# Shaping an antibody interface against a peptidoglycan binding-like domain

The surface covered by this antibody Fv spans helices and adjoining loops of a peptidoglycan binding-like domain-containing protein from Scytonemataceae. It mixes lysines with polar, aromatic and aliphatic residues. No experiment underlies the structures or binding outcomes described here; all are computed predictions.

Target sequence: MSTQAHPILKKGDHGPEVKRLQELLNQADRKKNFGNPPPLNADGEFGPNTETGVKNFQKFYGLTIDGVAGPKTWAKLEEVVR

Starting antibody: VH: QVQLQESGPGLVKPSETLSLTCTVSGFSLDNFGWHWVRQAPGKGLEWLGVIPNPESPLYNTPFTSRLTISVDTSKNQFSLKLSSVTAADTAVYYCARSEGFYFEHWGQGTLVTVSS VL: EIVLTQSPDFQSVTPKEKVTITCRASQSVSNNLHWYQQKPDQSPKLLIKHVSTLHSGIPSRFSGSGSGTDFTLTINSLEAEDAATYYCQQASPTSDTFGQGTKLEIK

This is the structural model for those sequences.
Amino acid sequence: MSTQAHPILKKGDHGPEVKRLQELLNQADRKKNFGNPPPLNADGEFGPNTETGVKNFQKFYGLTIDGVAGPKTWAKLEEVVR
Amino acid sequence: QVQLQESGPGLVKPSETLSLTCTVSGFSLDNFGWHWVRQAPGKGLEWLGVIPNPESPLYNTPFTSRLTISVDTSKNQFSLKLSSVTAADTAVYYCARSEGFYFEHWGQGTLVTVSS
Amino acid sequence: EIVLTQSPDFQSVTPKEKVTITCRASQSVSNNLHWYQQKPDQSPKLLIKHVSTLHSGIPSRFSGSGSGTDFTLTINSLEAEDAATYYCQQASPTSDTFGQGTKLEIK
């Protein structure tokens, strides 16, 4: 079982959880093709491209489209990539 | 198979509220995007908005002050209310489901005429 | 705002001919470009999703191509039942946009 909680991440954040988010977004996009034509650079920097990737993921799965990786977004990401 | 069916009054008076319901069968409203799209006579398709979940509808910008989309999961329905209508709101109204980014399932459409 | 411009607005076509309809986006839409057919007095019907993927049940005479801002719907060997209006559609995080439509009529 992975960690039960992830930090809430948004544009401007950095670190290993941002890198993990970017990796999961890339995996989900490969499975469903939700509109991230270049893969995100999983560099641990939450920039505009990562925000767009989160928004595209949120739109695809009917979540609140705010560009913020909160608990619902993290849970859906982990479900999709499993 | 998913089926969508619009229902509501076909005639609405100016300045009143247009109210439509889409009844969904063959699938739960828990997932996907549930949209309203309209088409004025002889014109193209105009997206009105989507409700991906009951708390976060997203509306096309010109409609943000007049449009409400809501969900009744117990009846497997979602609804449209458009307030302060004018003749410009006369159109065929479609409900539709998206899986992500495209509209795979459409209702039959219902004509609503705004007239005195 | 992303604007989709289709060309032509109207075309009179002969059965069995190849027909090409274009859709140009005002900015890149990646692969989020989809095509619909609408026959008179009917709801739209999804034809092609993500530029080139034929939706289930759609005849193989329909195909799509393109990238970035320029996209094409092609009908190889037009059938009489293909007389309809065709729309392209893009999706973005803030809205969806349809092209203005291309009407095909049979000569």

Antibody residues are marked HC (heavy chain) or LC (light chain) and numbered sequentially along each chain; unmarked residues belong to the target. Each mutant derives from, and is compared with, the current lead, initially the starting antibody.

## 1. HC positions 52, 54 and 100

With HC Pro52→Thr, HC Pro54→Glu and HC Gly100→Glu, the predicted grip on the target is looser than before. Neither this mutant nor the starting antibody can be placed reliably on the target, so contacts cannot explain the loss.

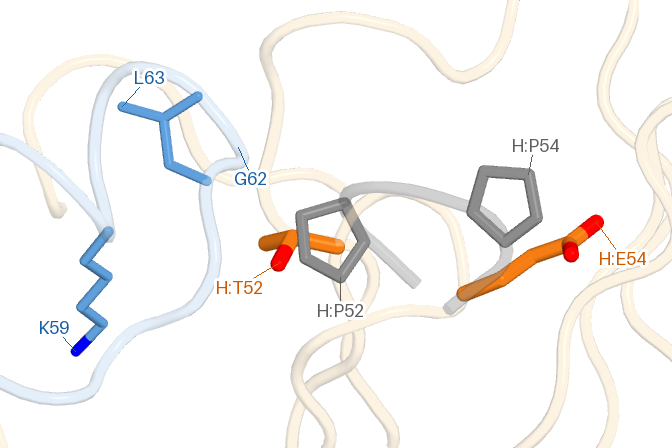
HC Pro52→Thr and HC Pro54→Glu with target Lys59, Gly62 and Leu63; old side chains are gray, new ones orange and target residues blue. Dashes in these pictures mark polar contacts in a single prediction; the text follows the consensus of the predictions, so the two can differ.

## 2. HC positions 33 and 100

For HC Gly33→Leu with HC Gly100→Glu, the computed verdict is worse binding. Side chains replace flexible glycines in CDR-H1 and CDR-H3, but the binding geometry remains uncertain.

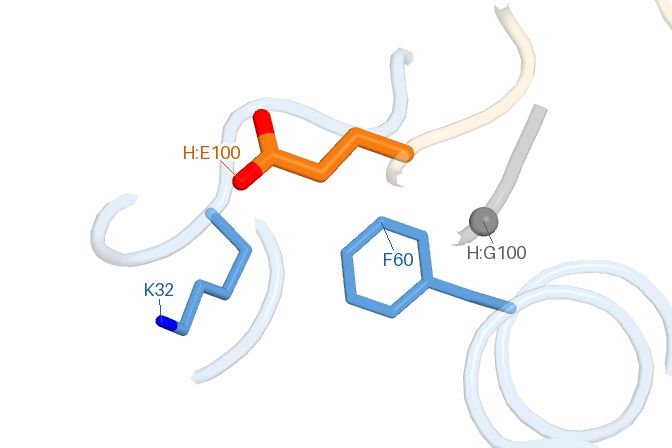
HC Gly100→Glu with target Lys32 and Phe60.

## 3. HC positions 54 and 100

HC Pro54→Glu and HC Gly100→Glu are predicted to make the antibody bind worse. Acidifying CDR-H2 and CDR-H3 yields no dependable model of the complex, and the starting antibody remains the current lead.

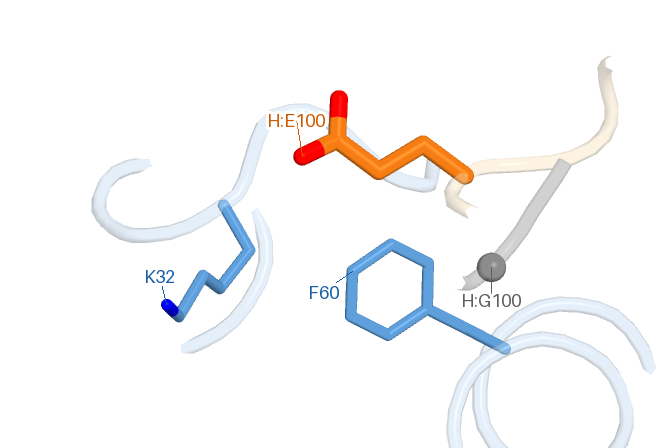
HC Gly100→Glu beside target Lys32 and Phe60.

## 4. HC positions 33, 98 and 100

Bearing HC Gly33→Leu, HC Ser98→Thr and HC Gly100→Glu, the antibody is expected to bind more strongly and becomes the current lead. A defined complex emerges, with HC Leu33 against Lys59 and HC Glu100 against Lys32 and Asn33. Only HC Thr98 distinguishes this design from mutant 2, yet it makes no persistent target contact. Its branched side chain may help indirectly by shaping CDR-H3.

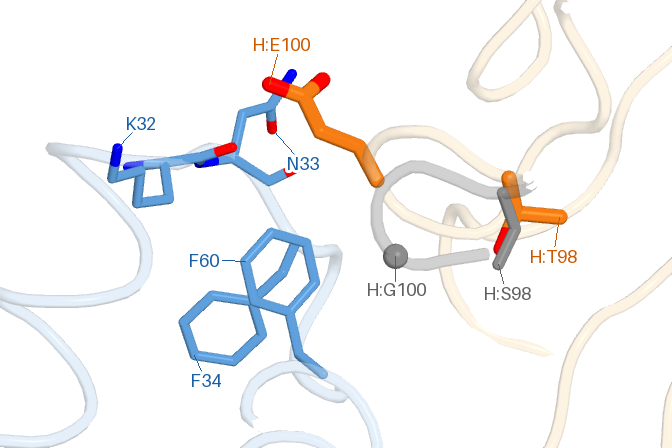
HC Gly100→Glu and HC Ser98→Thr with target Lys32, Asn33, Phe34 and Phe60, the earlier antibody superposed on the new complex.

## 5. HC positions 52 and 101

HC Pro52→Thr and HC Phe101→Leu render the antibody a more potent binder in the prediction, and both are retained. The antibody shifts: HC Thr52 meets Leu63 and Ile65 where proline met Gly62, while HC Leu101 keeps Lys59 and Phe60 but leaves Phe34. HC Glu100 gains a salt bridge to Lys32, and HC Ser56 a hydrogen bond to the Ile65 backbone. These gains plausibly outweigh losses such as the HC Asn53 bond to Gly62.

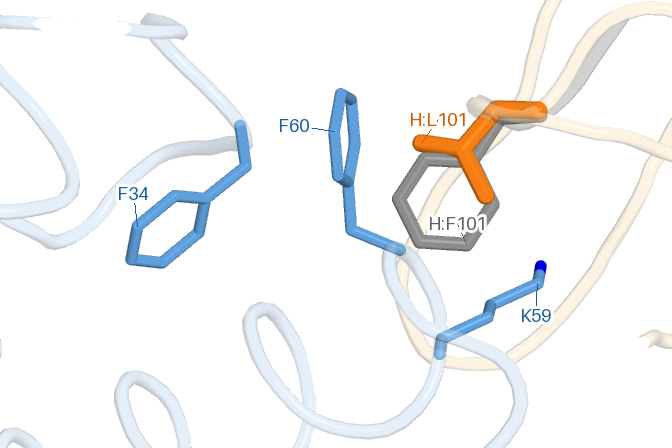
HC Phe101→Leu with target Phe34, Lys59 and Phe60, the earlier antibody superposed on the new complex.

## 6. HC positions 31, 54 and 58; LC position 31

The mutant carrying HC Asn31→Gly, HC Pro54→Glu, HC Leu58→Ile and LC Asn31→Lys is computed to bind more tightly and becomes the current lead. Where proline only grazed the target, HC Glu54 hydrogen-bonds to Thr64 and forms a salt bridge with Lys72. HC Ile58 settles against Ile65, while HC Gly31 and LC Lys31 make only slight contact. The charge pair is a plausible contributor, although no mutation is tested alone.

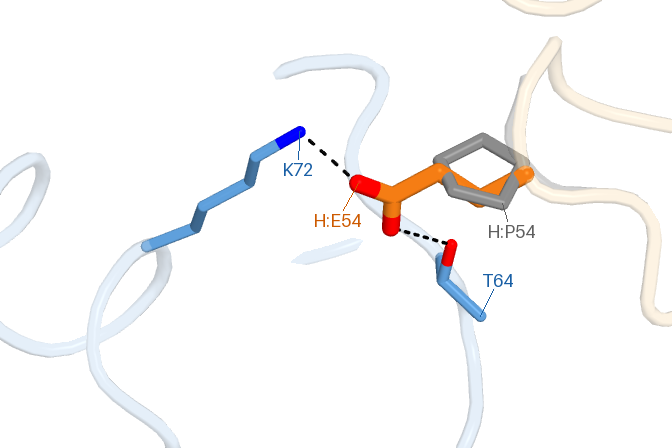
HC Pro54→Glu with target Thr64 and Lys72.

## 7. HC positions 31 and 100; LC position 93

With HC Gly31→Asn, HC Glu100→Tyr and LC Pro93→Gly, the modelled grip is far looser. HC Tyr100 still lies against Phe60 but, being neutral, forfeits the Lys32 salt bridge. LC Gly93 exchanges proline's packing against Lys55 and Asn56 for backbone hydrogen bonds to Asn56 and Lys59, which apparently fail to compensate.

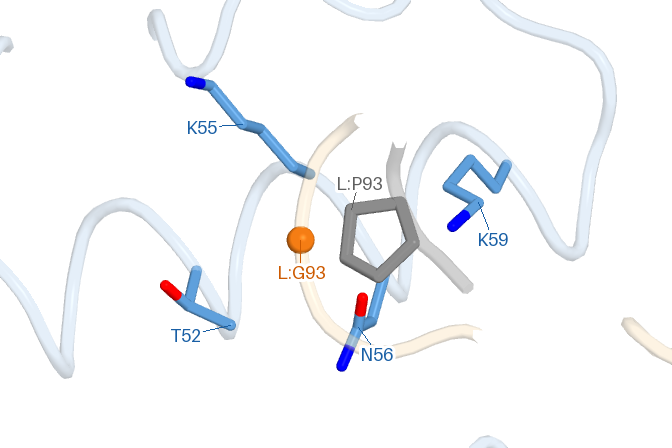
LC Pro93→Gly with target Thr52, Lys55, Asn56 and Lys59.

## 8. HC positions 100 and 101

For HC Glu100→Gly with HC Leu101→Phe, the prediction is worse binding. The restored ring reaches Phe34 and Asn56, but glycine cannot pair with Lys32, and HC Glu54 loses its bond to Thr64. Broader packing seems a poor exchange for these polar interactions.

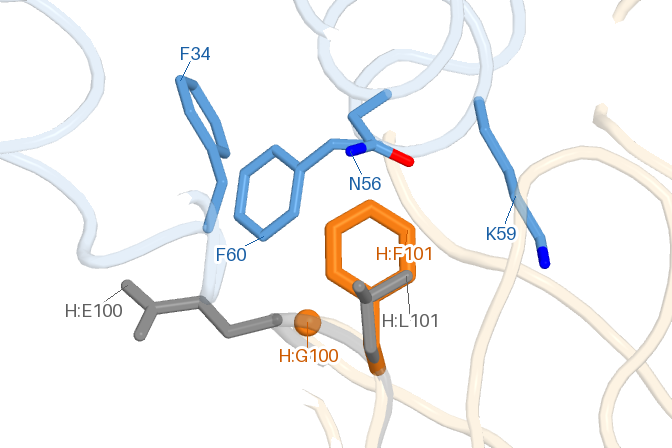
HC Leu101→Phe and HC Glu100→Gly with target Phe34, Asn56, Lys59 and Phe60, the earlier antibody superposed on the new complex.

## 9. HC position 104; LC position 51

HC Glu104→Asp and LC Val51→Ala are predicted to make the antibody bind better, and both carry forward. Neither position contacts the target consistently, before or after. Elsewhere, LC Asn32 gains a hydrogen bond to the Asn33 backbone and LC Ala91 meets Lys59, suggesting that the smaller side chains let neighbouring loops resettle.

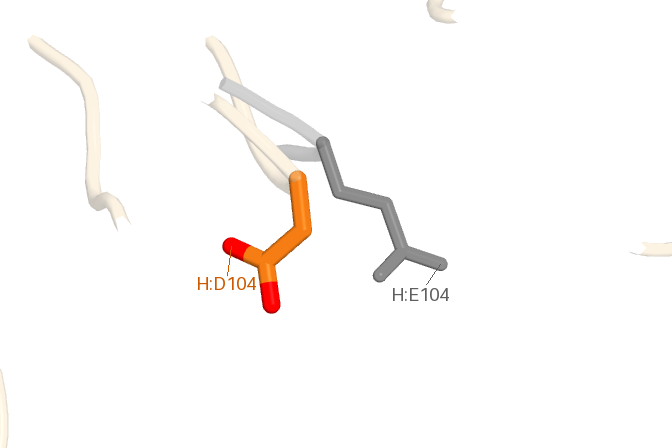
HC Glu104→Asp, with no target residue near enough to show.

## 10. HC position 55; LC position 92

Bearing HC Glu55→Asp and LC Ser92→Thr, the antibody is expected to bind more strongly and becomes the current lead. The contacts do not explain why: neither acid at HC position 55 steadily engages the target, and LC Thr92 keeps serine's backbone hydrogen bond to Lys59.

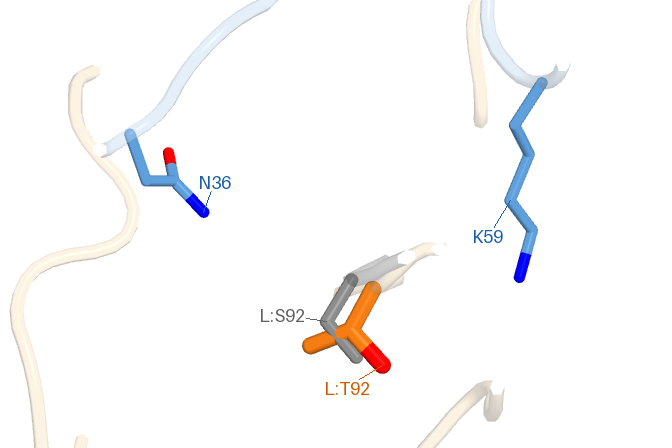
LC Ser92→Thr with target Asn36 and Lys59.

## 11. HC positions 31 and 100

HC Gly31→Ile and HC Glu100→Lys render the modelled antibody a far less potent binder. HC Ile31, like glycine, only brushes Tyr61 and Gly62. HC Lys100 preserves the packing and backbone hydrogen bond with Phe60 but loses the salt bridge to Lys32, making charge reversal the likelier cause.

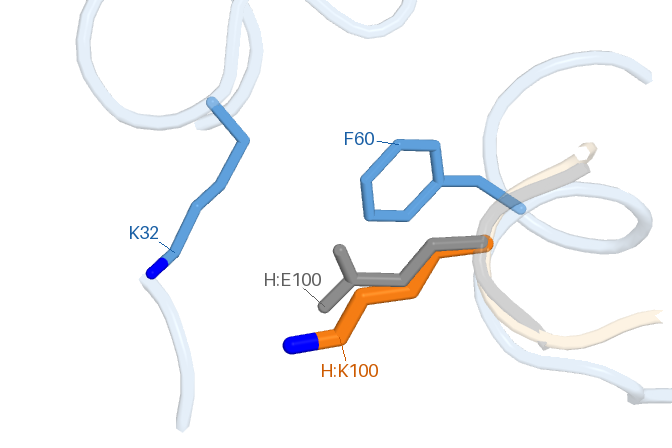
HC Glu100→Lys with target Lys32 and Phe60.

## 12. HC position 52; LC position 96

The mutant carrying HC Thr52→Val and LC Asp96→Tyr is computed to bind far more loosely than the current lead, and its placement becomes uncertain. Valine resembles threonine in shape but lacks the hydroxyl for bonding to Thr64. Tyrosine cannot reproduce the salt bridge from LC Asp96 to Lys59. Either loss could be responsible.

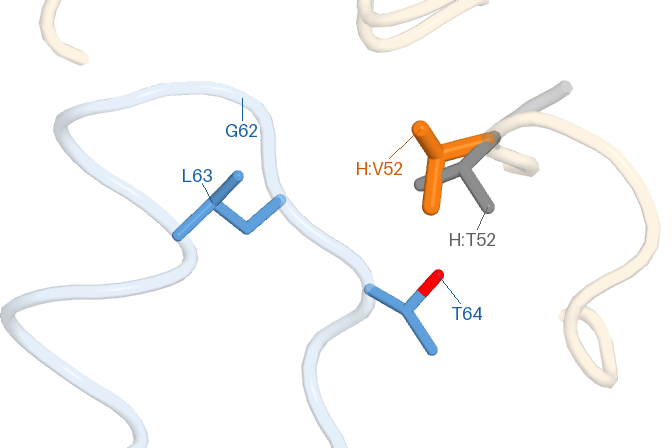
HC Thr52→Val with target Gly62, Leu63 and Thr64, the mutant superposed on the earlier complex.

## 13. HC positions 31 and 100

With HC Gly31→Asn and HC Glu100→Gly, the predicted grip is far looser, and no reliable complex remains. HC position 31 is peripheral, so suspicion falls on losing the Lys32 salt bridge. Mutant 8 nevertheless retains a defined complex with HC Gly100, so the surrounding sequence appears to matter too.

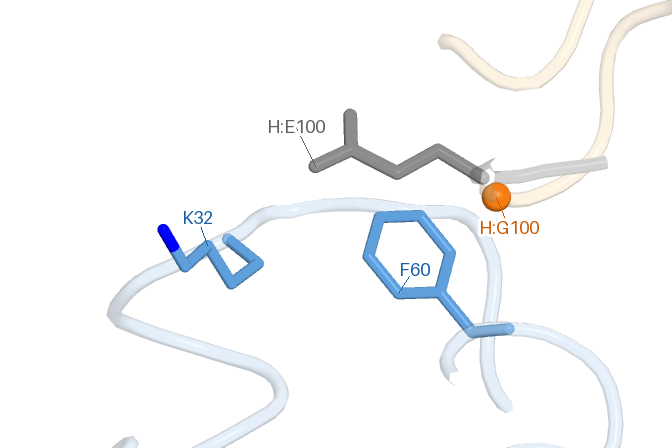
HC Glu100→Gly with target Lys32 and Phe60.

## 14. LC positions 92 and 96

For LC Thr92→Leu with LC Asp96→Lys, the computed verdict is far worse binding, without a trustworthy orientation. Both CDR-L3 positions engage Lys59 in the current lead. Leucine could in principle keep a backbone hydrogen bond, whereas lysine replaces an attractive charge with a repulsive one, probably the greater disruption.

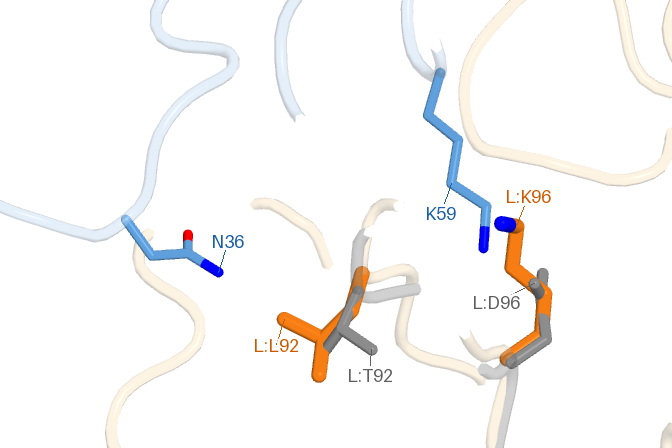
LC Thr92→Leu and LC Asp96→Lys with target Asn36 and Lys59, the mutant superposed on the earlier complex.

## 15. HC positions 33 and 54; LC positions 32 and 93

HC Leu33→Thr, HC Glu54→Lys, LC Asn32→Thr and LC Pro93→Met are predicted to make the antibody bind far worse. The smaller HC Thr33 keeps Lys59 but loses Gly62 and Ile65, and HC Lys54 places positive charge beside Lys72. LC Thr32 preserves the bond to Asn33, whereas LC Met93 only skims the surface. The HC Glu100 salt bridge also disappears, so the damage is probably shared.

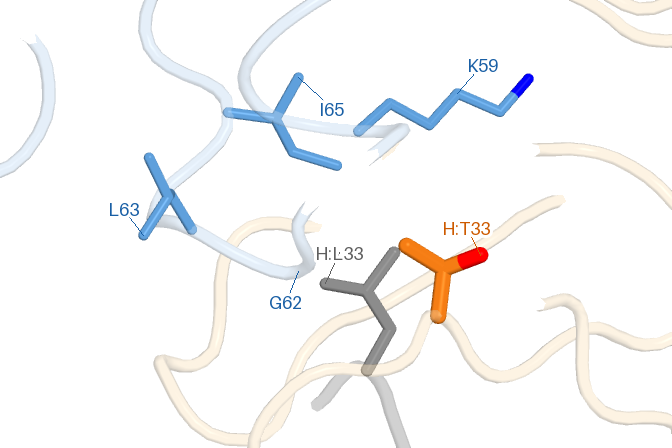
HC Leu33→Thr with target Lys59, Gly62, Leu63 and Ile65.

## 16. HC position 31; LC position 28

Bearing HC Gly31→Asp and LC Ser28→Tyr, the antibody binds with about the same predicted strength, and the current lead stands. HC Asp31 touches Tyr61, Gly62 and Leu63 only lightly. LC Tyr28 rests against Asn36, which serine merely grazed, but this extra packing brings no evident benefit.

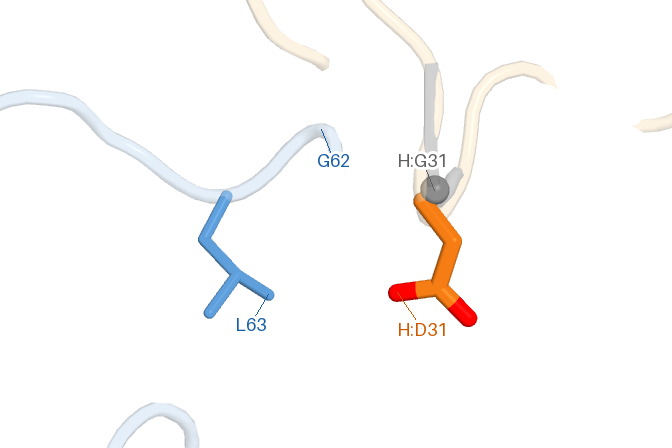
HC Gly31→Asp with target Gly62 and Leu63.

## 17. HC position 33; LC positions 29, 32 and 95

HC Leu33→Asp, LC Val29→Thr, LC Asn32→Gly and LC Ser95→Trp render the antibody a far less potent binder in the prediction, with no dependable placement. Aspartate introduces charge where leucine lay against Lys59, Gly62 and Ile65. Glycine removes the side chain bonded to Asn33, and tryptophan may crowd CDR-L3 near Lys59. These effects cannot be separated.

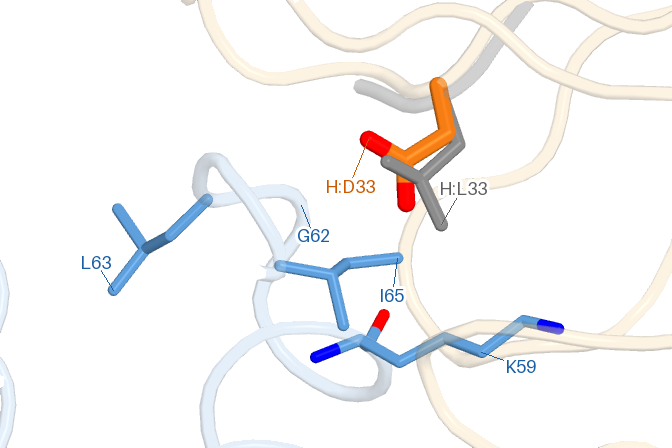
HC Leu33→Asp with target Lys59, Gly62, Leu63 and Ile65, the mutant superposed on the earlier complex.

## The resulting interface

Mutant 10 is the best design overall, accumulating the mutations of mutants 4, 5, 6, 9 and 10. It is predicted to bind far better than the starting antibody, through a confidently modelled interface.

Final antibody: VH: QVQLQESGPGLVKPSETLSLTCTVSGFSLDGFLWHWVRQAPGKGLEWLGVITNEDSPIYNTPFTSRLTISVDTSKNQFSLKLSSVTAADTAVYYCARTEELYFDHWGQGTLVTVSS VL: EIVLTQSPDFQSVTPKEKVTITCRASQSVSKNLHWYQQKPDQSPKLLIKHASTLHSGIPSRFSGSGSGTDFTLTINSLEAEDAATYYCQQATPTSDTFGQGTKLEIK

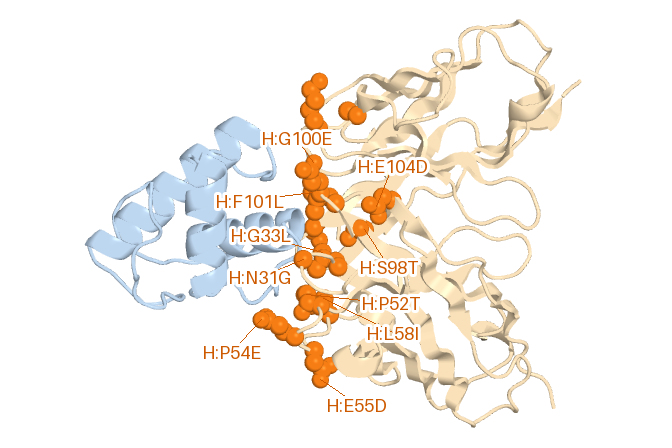
The final complex, with the target pale blue, the antibody pale orange and side chains differing from the start as orange spheres.

The predictions favor acidic partners for the target's lysines: HC Glu100 for Lys32, HC Glu54 for Lys72 and LC Asp96 for Lys59. Nonpolar packing accompanies them, with HC Leu33 and HC Ile58 at Ile65, HC Leu101 at Lys59 and Phe60, and LC Pro93 at Lys55 and Asn56. Small polar side chains supply hydrogen bonds, HC Thr52 to Thr64 and LC Ser30 and LC Asn32 to Asn33, while the CDR-L3 backbone holds Lys59.

Charge alone appears insufficient, since the early acidic mutants lose ground; conservative changes outside the contact surface, notably HC Thr98, also seem to matter. Although the evidence comes from combined mutations, the predictions argue against neutralizing or reversing the lysine-facing acids, placing a small polar or charged residue at HC position 33, or trading a salt bridge for aromatic bulk.